Nanobody mutants against a histidine phosphatase

The target is a histidine phosphatase family protein from Gammaproteobacteria.

Target sequence: MRTLLLMRHAKSDWAQGGASDIERLLNERGKKAAVRMGQWLVQQQLYPAVVVCSIANRTRETLSGLRRHLNINAEQIHFEQRAYLADVQMLLQLIAEQSESSDQQHPVLLIAHNPGLEALLVYLCGTEIPLSASGKLVPSATIAQIQLPDSWYDLRRGCGSLQCIVRPGELDRD

Starting nanobody, numbered sequentially along the chain: QVQLQESGGGLVQAGGSLRLSCAASGSISDDDFAGWYRQAPGKQREFVAISIGSSALYAGSVKGRFTISRDNAKNTVYLQMNSLEPEDTAVYYCNVLKGVTEYWGQGTQVTVSA

A model of the two together, with the target as the first chain:
Amino acid sequence: MRTLLLMRHAKSDWAQGGASDIERLLNERGKKAAVRMGQWLVQQQLYPAVVVCSIANRTRETLSGLRRHLNINAEQIHFEQRAYLADVQMLLQLIAEQSESSDQQHPVLLIAHNPGLEALLVYLCGTEIPLSASGKLVPSATIAQIQLPDSWYDLRRGCGSLQCIVRPGELDRD
Amino acid sequence: QVQLQESGGGLVQAGGSLRLSCAASGSISDDDFAGWYRQAPGKQREFVAISIGSSALYAGSVKGRFTISRDNAKNTVYLQMNSLEPEDTAVYYCNVLKGVTEYWGQGTQVTVSA
Repeated sequence: MRTLLLMRHAKSDWAQGGASDIERLLNERGKKAAVRMGQWLVQQQLYPAVVVCSIANRTRETLSGLRRHLNINAEQIHFEQRAYLADVQMLLQLIAEQSESSDQQHPVLLIAHNPGLEALLVYLCGTEIPLSASGKLVPSATIAQIQLPDSWYDLRRGCGSLQCIVRPGELDRD
Repeated sequence: QVQLQESGGGLVQAGGSLRLSCAASGSISDDDFAGWYRQAPGKQREFVAISIGSSALYAGSVKGRFTISRDNAKNTVYLQMNSLEPEDTAVYYCNVLKGVTEYWGQGTQVTVSA
């Protein structure tokens, strides 16, 4: 069994001055949440061997927040234009490309966008997924931890086991 | 390959009901995911309901009020929306996932007035 971590970028504001969607930045709440989720990953001893990150500014900034506490070297990071607003098919392709990664004992972290991430989560894990307190599936900065089969070349619907799904607001309650 | 067309949107007063339909140009089977998403002005598209086989998952904001269903013989997916609230105002999009391929409709406007 191998671990996949799915993460939606942290909260952003709408771009100022007519900047494009890809250029949208995290707001202050989003920057704090990204750092907090990095702390959570350390606390869980979930150290990504590989990061696949969309090229959008908000996903890059989310990764920067995680790296405040996680030791992730540049050679472990793959910035992927194909992950920008990717659908399920493209996300599965990106995951499949990590099937032969050199360190299969540590997770792969995929940082991307909705609705593709929500669809991928349901594709892998089915419909029995806890919602957030506000009734959302994958709100900003959510991390889903999924156990997958050893080979990722042809991940079938329902092949994943959801180990946990966590949102930044949930971490300060306990 | 598959085209999806939503219908049944419109203007309704709070507390009212609407039924959305999504007609597919190809087959929909029990092995396909079918779902509804919505997008309010200035917001990102968000999950409303997703089904596969006899199972369904609903956003917390609509659970108990909305019901997803399908008629595979007609290649049609439905969303029954009861007890509508102004906050349900959005463009509603049908989505079908056949294998790994996603198909989306063009959307239908739902407007709920106070």

Every structure and binding effect described here is inferred by computation, and none has been measured.

If L57→P were the only difference from the starting nanobody, our first reference, would predicted binding remain the same? No, it would decrease sharply. Binder L57, in CDR2, rests against target T127 and L137, whereas the mutant cannot be placed on the target with confidence. Proline has less reach and no backbone NH, so it may both remove nonpolar contact and distort the local backbone.

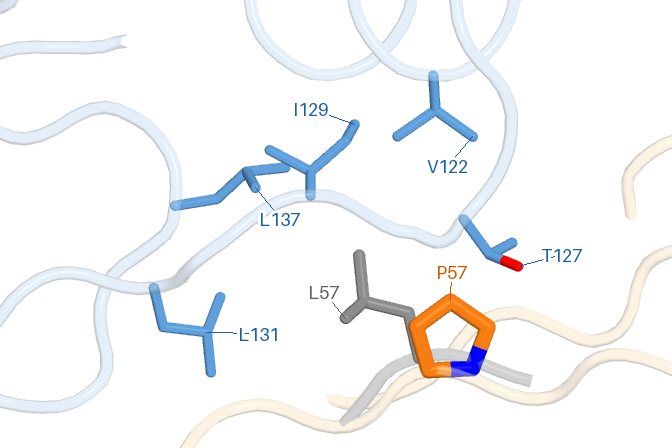
L57→P laid onto the reference pose near target T127, L131 and L137, with the old side chain gray, the new one orange and target residues blue. In every panel, a dashed line is a polar contact in that particular model; the text follows the consensus of the predictions, so the two can differ.

Is the S54→E mutant predicted to bind less or more avidly than the reference? About equally. Neither serine nor glutamate at this CDR2 position keeps in contact with the target, so the added charge apparently has nothing to attract or repel. The reference is unchanged.

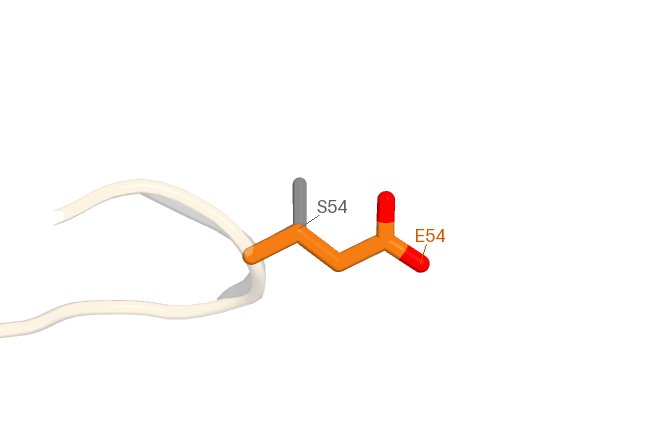
S54→E, with no target residue close enough to draw.

After A34→V + S54→E, does predicted binding go down? No, it goes up, and this mutant becomes the reference. Neither position makes a lasting contact before or after, so the contacts do not explain the gain. Since S54→E alone was neutral, A34→V is the likelier cause, perhaps by bracing CDR1 within the nanobody fold.

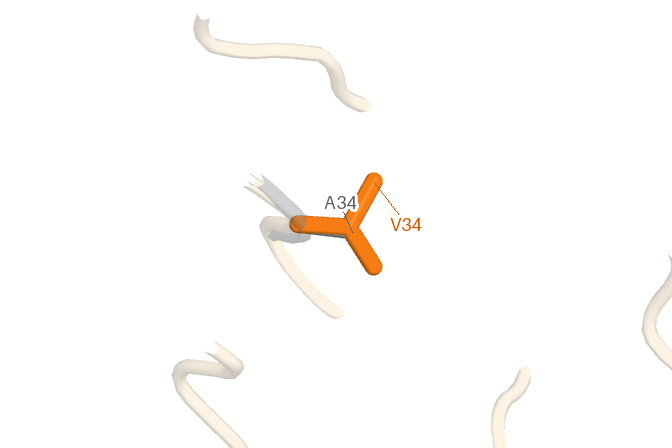
A34→V, with no target residue near enough to show.

Does predicted binding rise after I50→L + L97→M? No, it falls steeply, and no reliable binding geometry emerges. In the reference, binder I50 in CDR2 leans on target V122, and binder L97 in CDR3 on target Y123. Both replacements are still hydrophobic, which suggests that shape matters too on this patch, although either could be responsible.

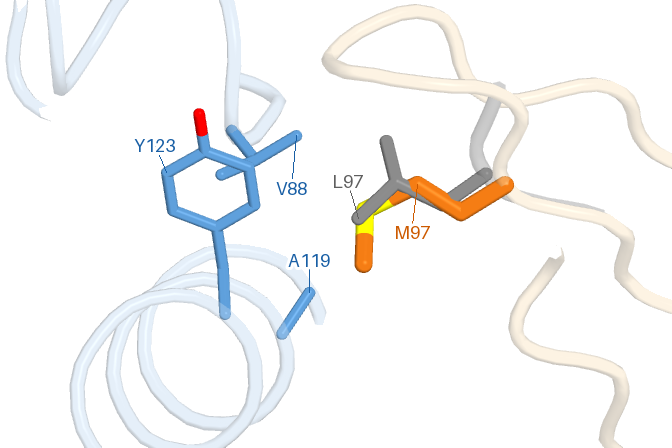
L97→M beside target V88, A119 and Y123.

Would predicted binding stay the same with D31→S + S55→V? No, it would be much weaker, with the nanobody's placement uncertain. Binder D31 in CDR1 forms a salt bridge and a backbone hydrogen bond with target R157, while binder S55 only grazes target T127. Serine cannot supply the charge for that bridge, and valine puts a branched side chain into CDR2. Their effects cannot be separated here.

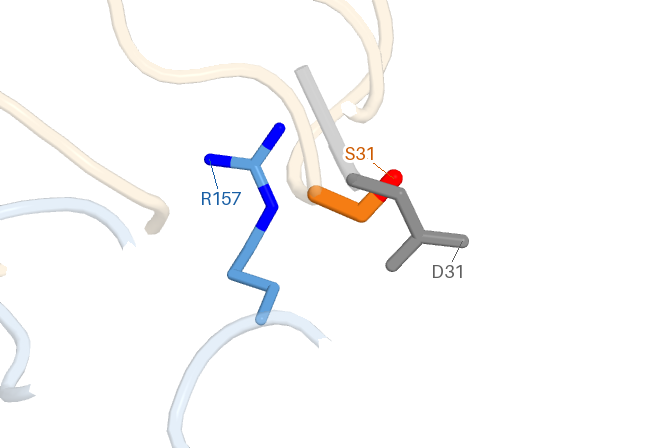
D31→S next to target R157.

Is F33→D + L97→F expected to bind less or more avidly than the reference? Far less avidly, and without a trustworthy model of the complex. Binder F33 in CDR1 lies against target V122, Y123 and R157, and binder L97 shares that tyrosine. Aspartate would put a short, charged group on a partly nonpolar surface, and a ring at 97 may crowd the same area.

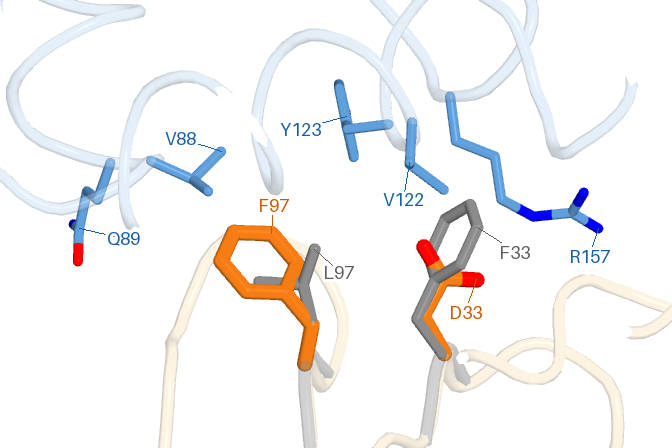
L97→F and F33→D overlaid on the reference pose, near target V88, V122, Y123 and R157.

After F33→Y alone, does computed binding go down? Yes, it does. The tyrosine keeps target V122 and picks up A119, but gives up Y123 and R157. Binder E102 newly touches target D87, another acid. The extra hydroxyl seems to make the ring too long to sit where phenylalanine does.

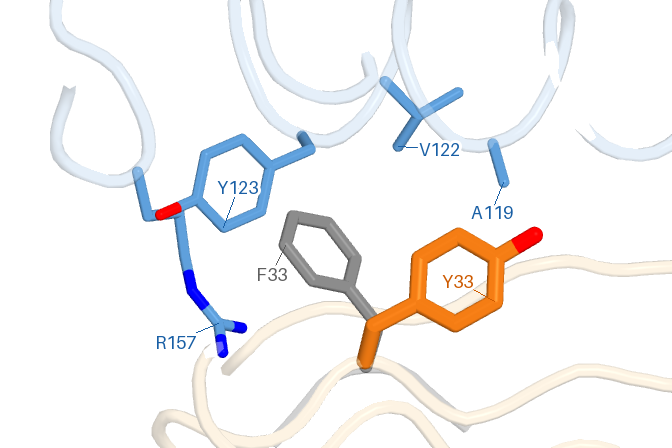
F33→Y among target A119, V122, Y123 and R157.

Does predicted binding rise after L57→I + E102→Q? Yes, it rises, and both mutations enter the reference. Isoleucine at binder position 57 retains target T127 and L131 while letting go of L137. In CDR3, binder E102 touches target V88 and hydrogen-bonds to its backbone, but sits close to the like-charged target D87. Glutamine preserves both V88 interactions without the charge. Relief of repulsion is a plausible explanation, though neither mutation is tested alone.

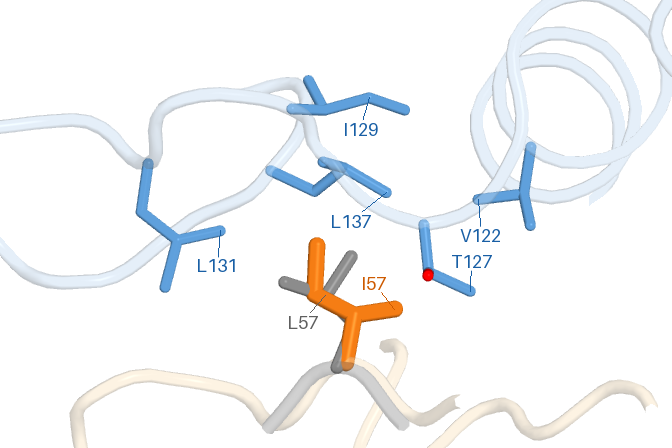
L57→I beside target T127, I129, L131 and L137.

If A59→Y + Q102→K were the only differences from the reference, would predicted binding hold steady? No, it would drop greatly, leaving no dependable pose. Binder A59 just brushes target L131 and G135, where a tyrosine may not fit. Lysine at 102 might seem a good partner for target D87, but it replaces the amide that suits the target V88 backbone. Either mutation could account for the loss.

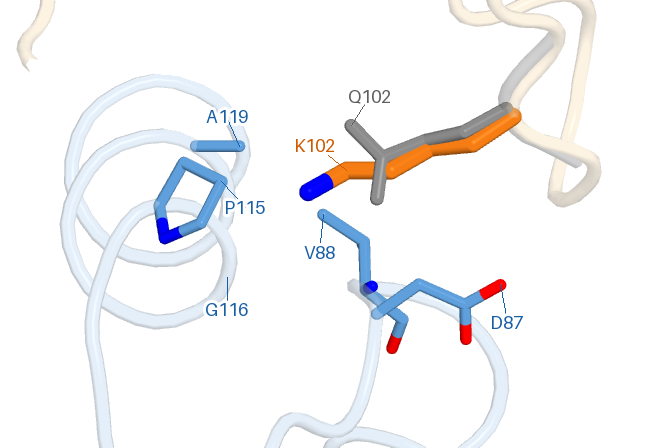
Q102→K superimposed on the reference pose, near target D87, V88 and P115.

Is the F33→Q mutant predicted to bind less or more avidly? More avidly, so it becomes the reference. Like phenylalanine, glutamine lies against target V122 and R157, but it also hydrogen-bonds to R157 and to the backbone of target A119 and Y123. Binder I57 gains contact with target I129, while binder D31 loses its salt bridge to target R157. The site apparently rewards a slim, neutral side chain that can reach polar groups a phenyl ring leaves unpaired.

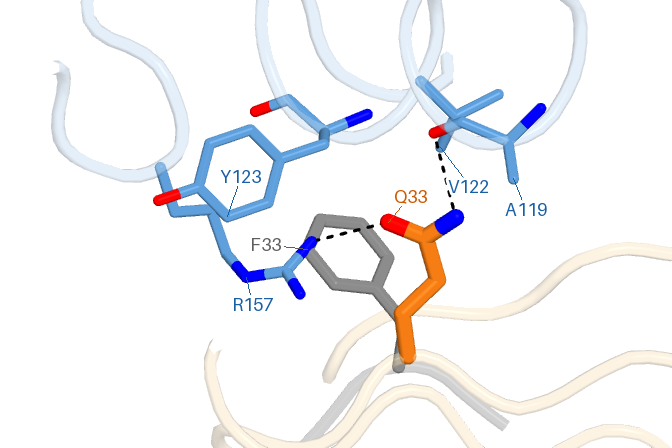
F33→Q with target A119, V122, Y123 and R157.

After Q33→W + S55→Q, does modelled binding go down? Yes, a long way. Tryptophan at binder position 33 loses all the glutamine's hydrogen bonds and touches only target A119, and binder I57 parts from target I129. The new Q55 hydrogen-bonds to target T127, where serine merely rested, and binder I52 also reaches that threonine. These gains evidently do not compensate, and the bulky ring is the more likely problem.

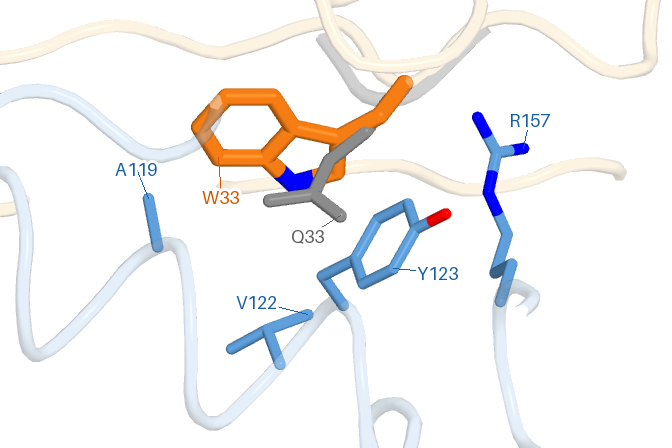
Q33→W near target A119, V122, Y123 and R157.

Does predicted binding rise after G99→A? No, it stays essentially flat. Both glycine and alanine at this CDR3 position only skim target Y123 and R157, so the added methyl seems to fill no useful space. The reference keeps glycine.

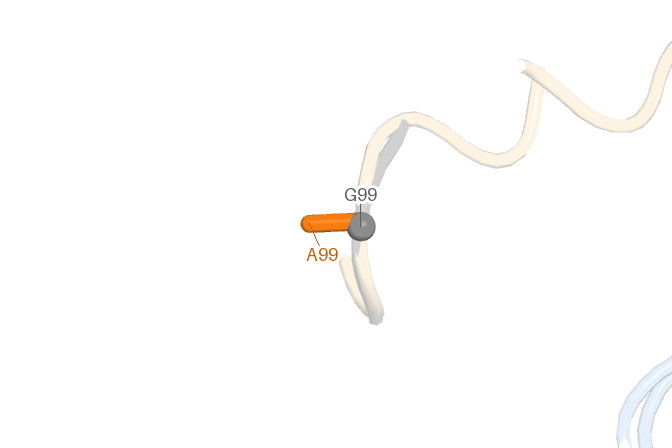
G99→A, with no target residue within drawing distance.

With S55→F + V100→A, would predicted binding remain the same? No, it would decrease. Binder V100 in CDR3 nestles against target Q89, L92 and Y123. Alanine keeps the Q89 contact and their backbone-to-backbone hydrogen bond, but falls short of the other two. Phenylalanine at 55, despite its size, makes less contact with target T127 than serine. Lost packing at either position could contribute.

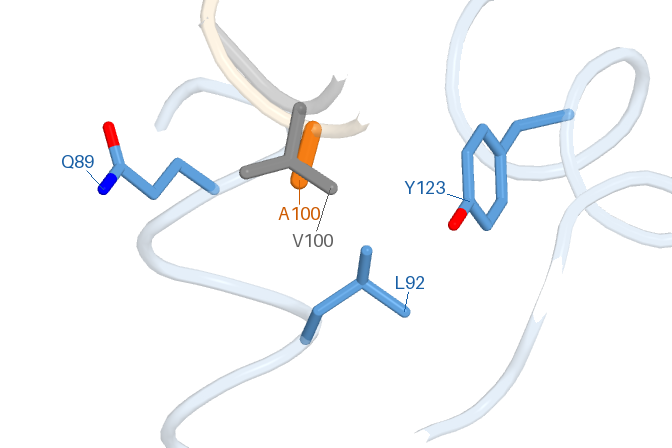
V100→A facing target Q89, L92 and Y123.

Is I52→W + I57→Y expected to bind less or more avidly than the reference? Much less avidly, with no convincing docked arrangement. Binder I52 sits against target R157, and binder I57 against target T127, I129 and L131. Two large aromatics probably overfill the space that these CDR2 isoleucines occupy, although one might be enough.

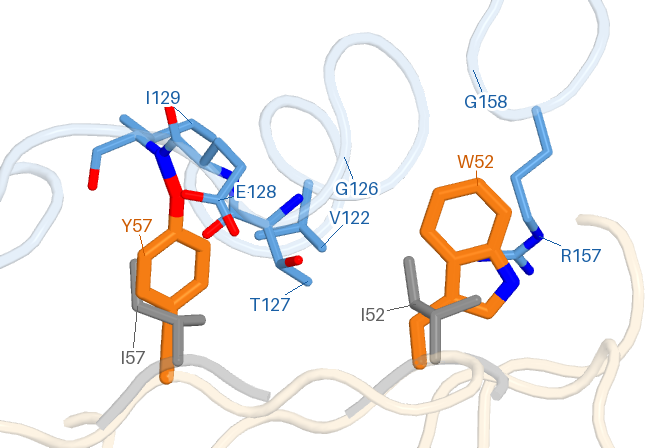
I57→Y and I52→W near target V122, T127, I129 and R157.

After Q33→Y + I57→S, does predicted binding go down? Yes, severely, and the position of the nanobody becomes doubtful. Tyrosine, already unfavorable at binder position 33, replaces the amide that bonds to target A119, Y123 and R157. Serine at 57 offers little to the nonpolar target I129 and L131. Both mutations plausibly hurt.

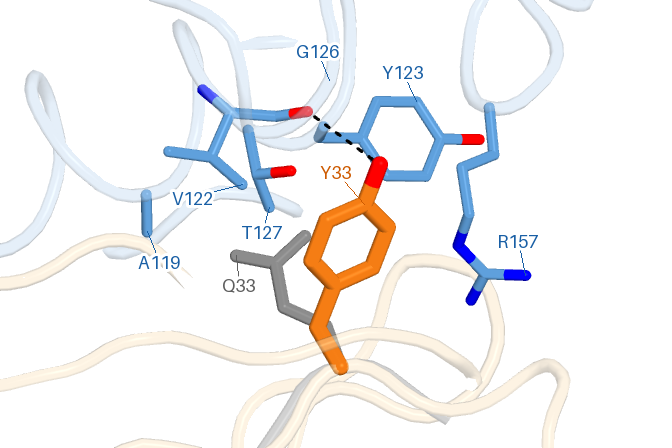
Q33→Y beside target A119, V122, Y123 and R157.

Does computed binding rise after I50→N + A56→Q? No, it falls heavily. Asparagine at binder position 50 scarcely reaches target V122, on which isoleucine rested, while position 56 remains at the fringe of target T127. Binder L97 gains a backbone hydrogen bond to target R157, but binder Q33 stops packing against that arginine and binder I57 loses target I129. A polar group in place of hydrophobic contact at 50 is the likelier cause, though it is not isolated.

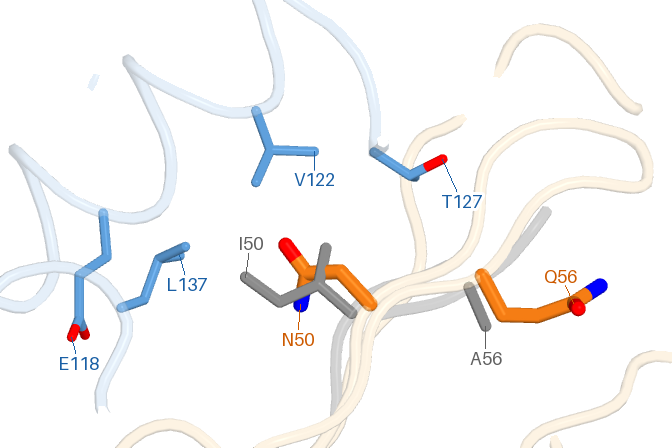
I50→N and A56→Q with target E118, V122, T127 and L137.

If S55→N were the only difference from the reference, would predicted binding remain the same? Yes, roughly. Asparagine sits against target T127 much as serine does, suggesting that either small polar residue will serve. The reference keeps serine.

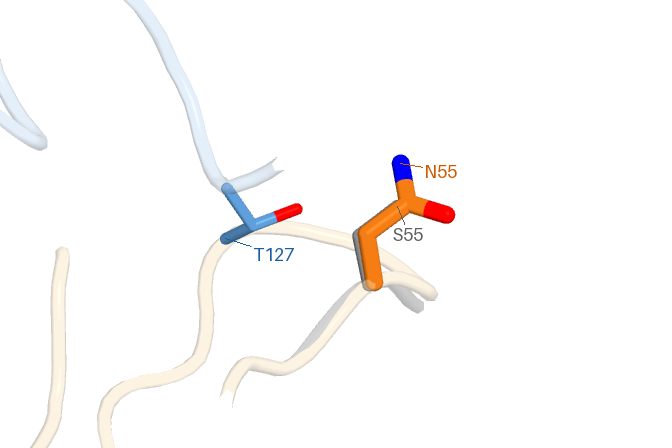
S55→N next to target T127.

Is D31→V + I57→L predicted to bind less or more avidly? Less avidly. Valine at binder position 31 loses the backbone hydrogen bond to target R157. Binder D32 now touches that arginine and forms a salt bridge with it, while binder I52 shifts from it to target T127. Leucine at 57 trades target I129 for L137. The new salt bridge apparently does not repay this rearrangement, which cannot be assigned to one mutation.

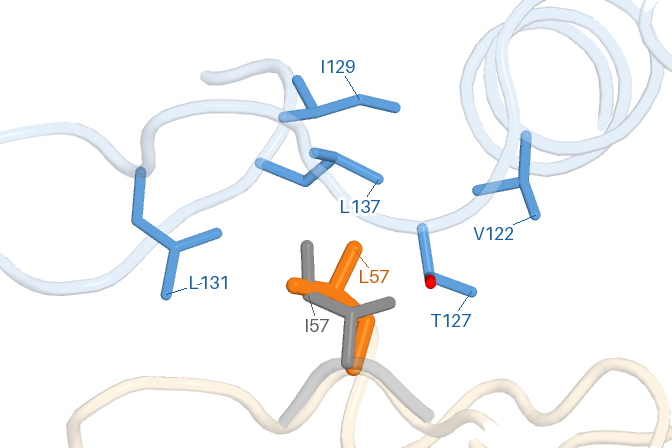
I57→L among target T127, I129, L131 and L137.

The best design overall carries F33→Q + A34→V + S54→E + L57→I + E102→Q. It is predicted to bind far better than the starting nanobody, with a confidently modelled interface.

Final sequence: QVQLQESGGGLVQAGGSLRLSCAASGSISDDDQVGWYRQAPGKQREFVAISIGESAIYAGSVKGRFTISRDNAKNTVYLQMNSLEPEDTAVYYCNVLKGVTQYWGQGTQVTVSA

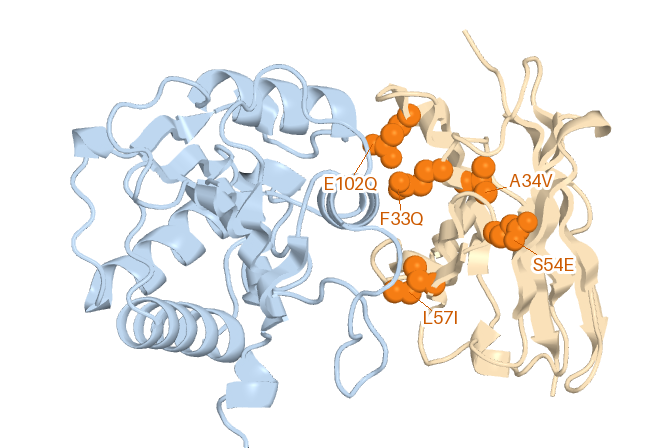
The final complex, with the target pale blue, the binder pale orange and the side chains that differ from the start as orange spheres.

Against this target, the predictions favor glutamine at binder position 33, bonding to target R157 and the backbone of A119 and Y123. They favor designs with medium-sized aliphatic side chains around it: binder I50 on target V122, I52 on R157, I57 on T127, I129 and L131, L97 on V88 and Y123, and V100 on Q89, L92 and Y123. The best design also keeps binder D31 backbone-bonded to target R157, a neutral amide at 102 beside target D87 and V88, and a small polar residue at 55. Valine at 34 seems to help indirectly. The framework, never mutated here, contributes binder Y37 and W104 on target P115, F47 on L137, and hydrogen bonds from Q44 to target R8 and from G60 to G135.

The predictions disfavor tyrosine at binder position 33 and proline at 57. Less certainly, because the mutations come in pairs, they argue against tryptophan at 33, large rings at 52, 57, 59 or 97, small or polar replacements at 50, 57 or 100, and either charge at 102.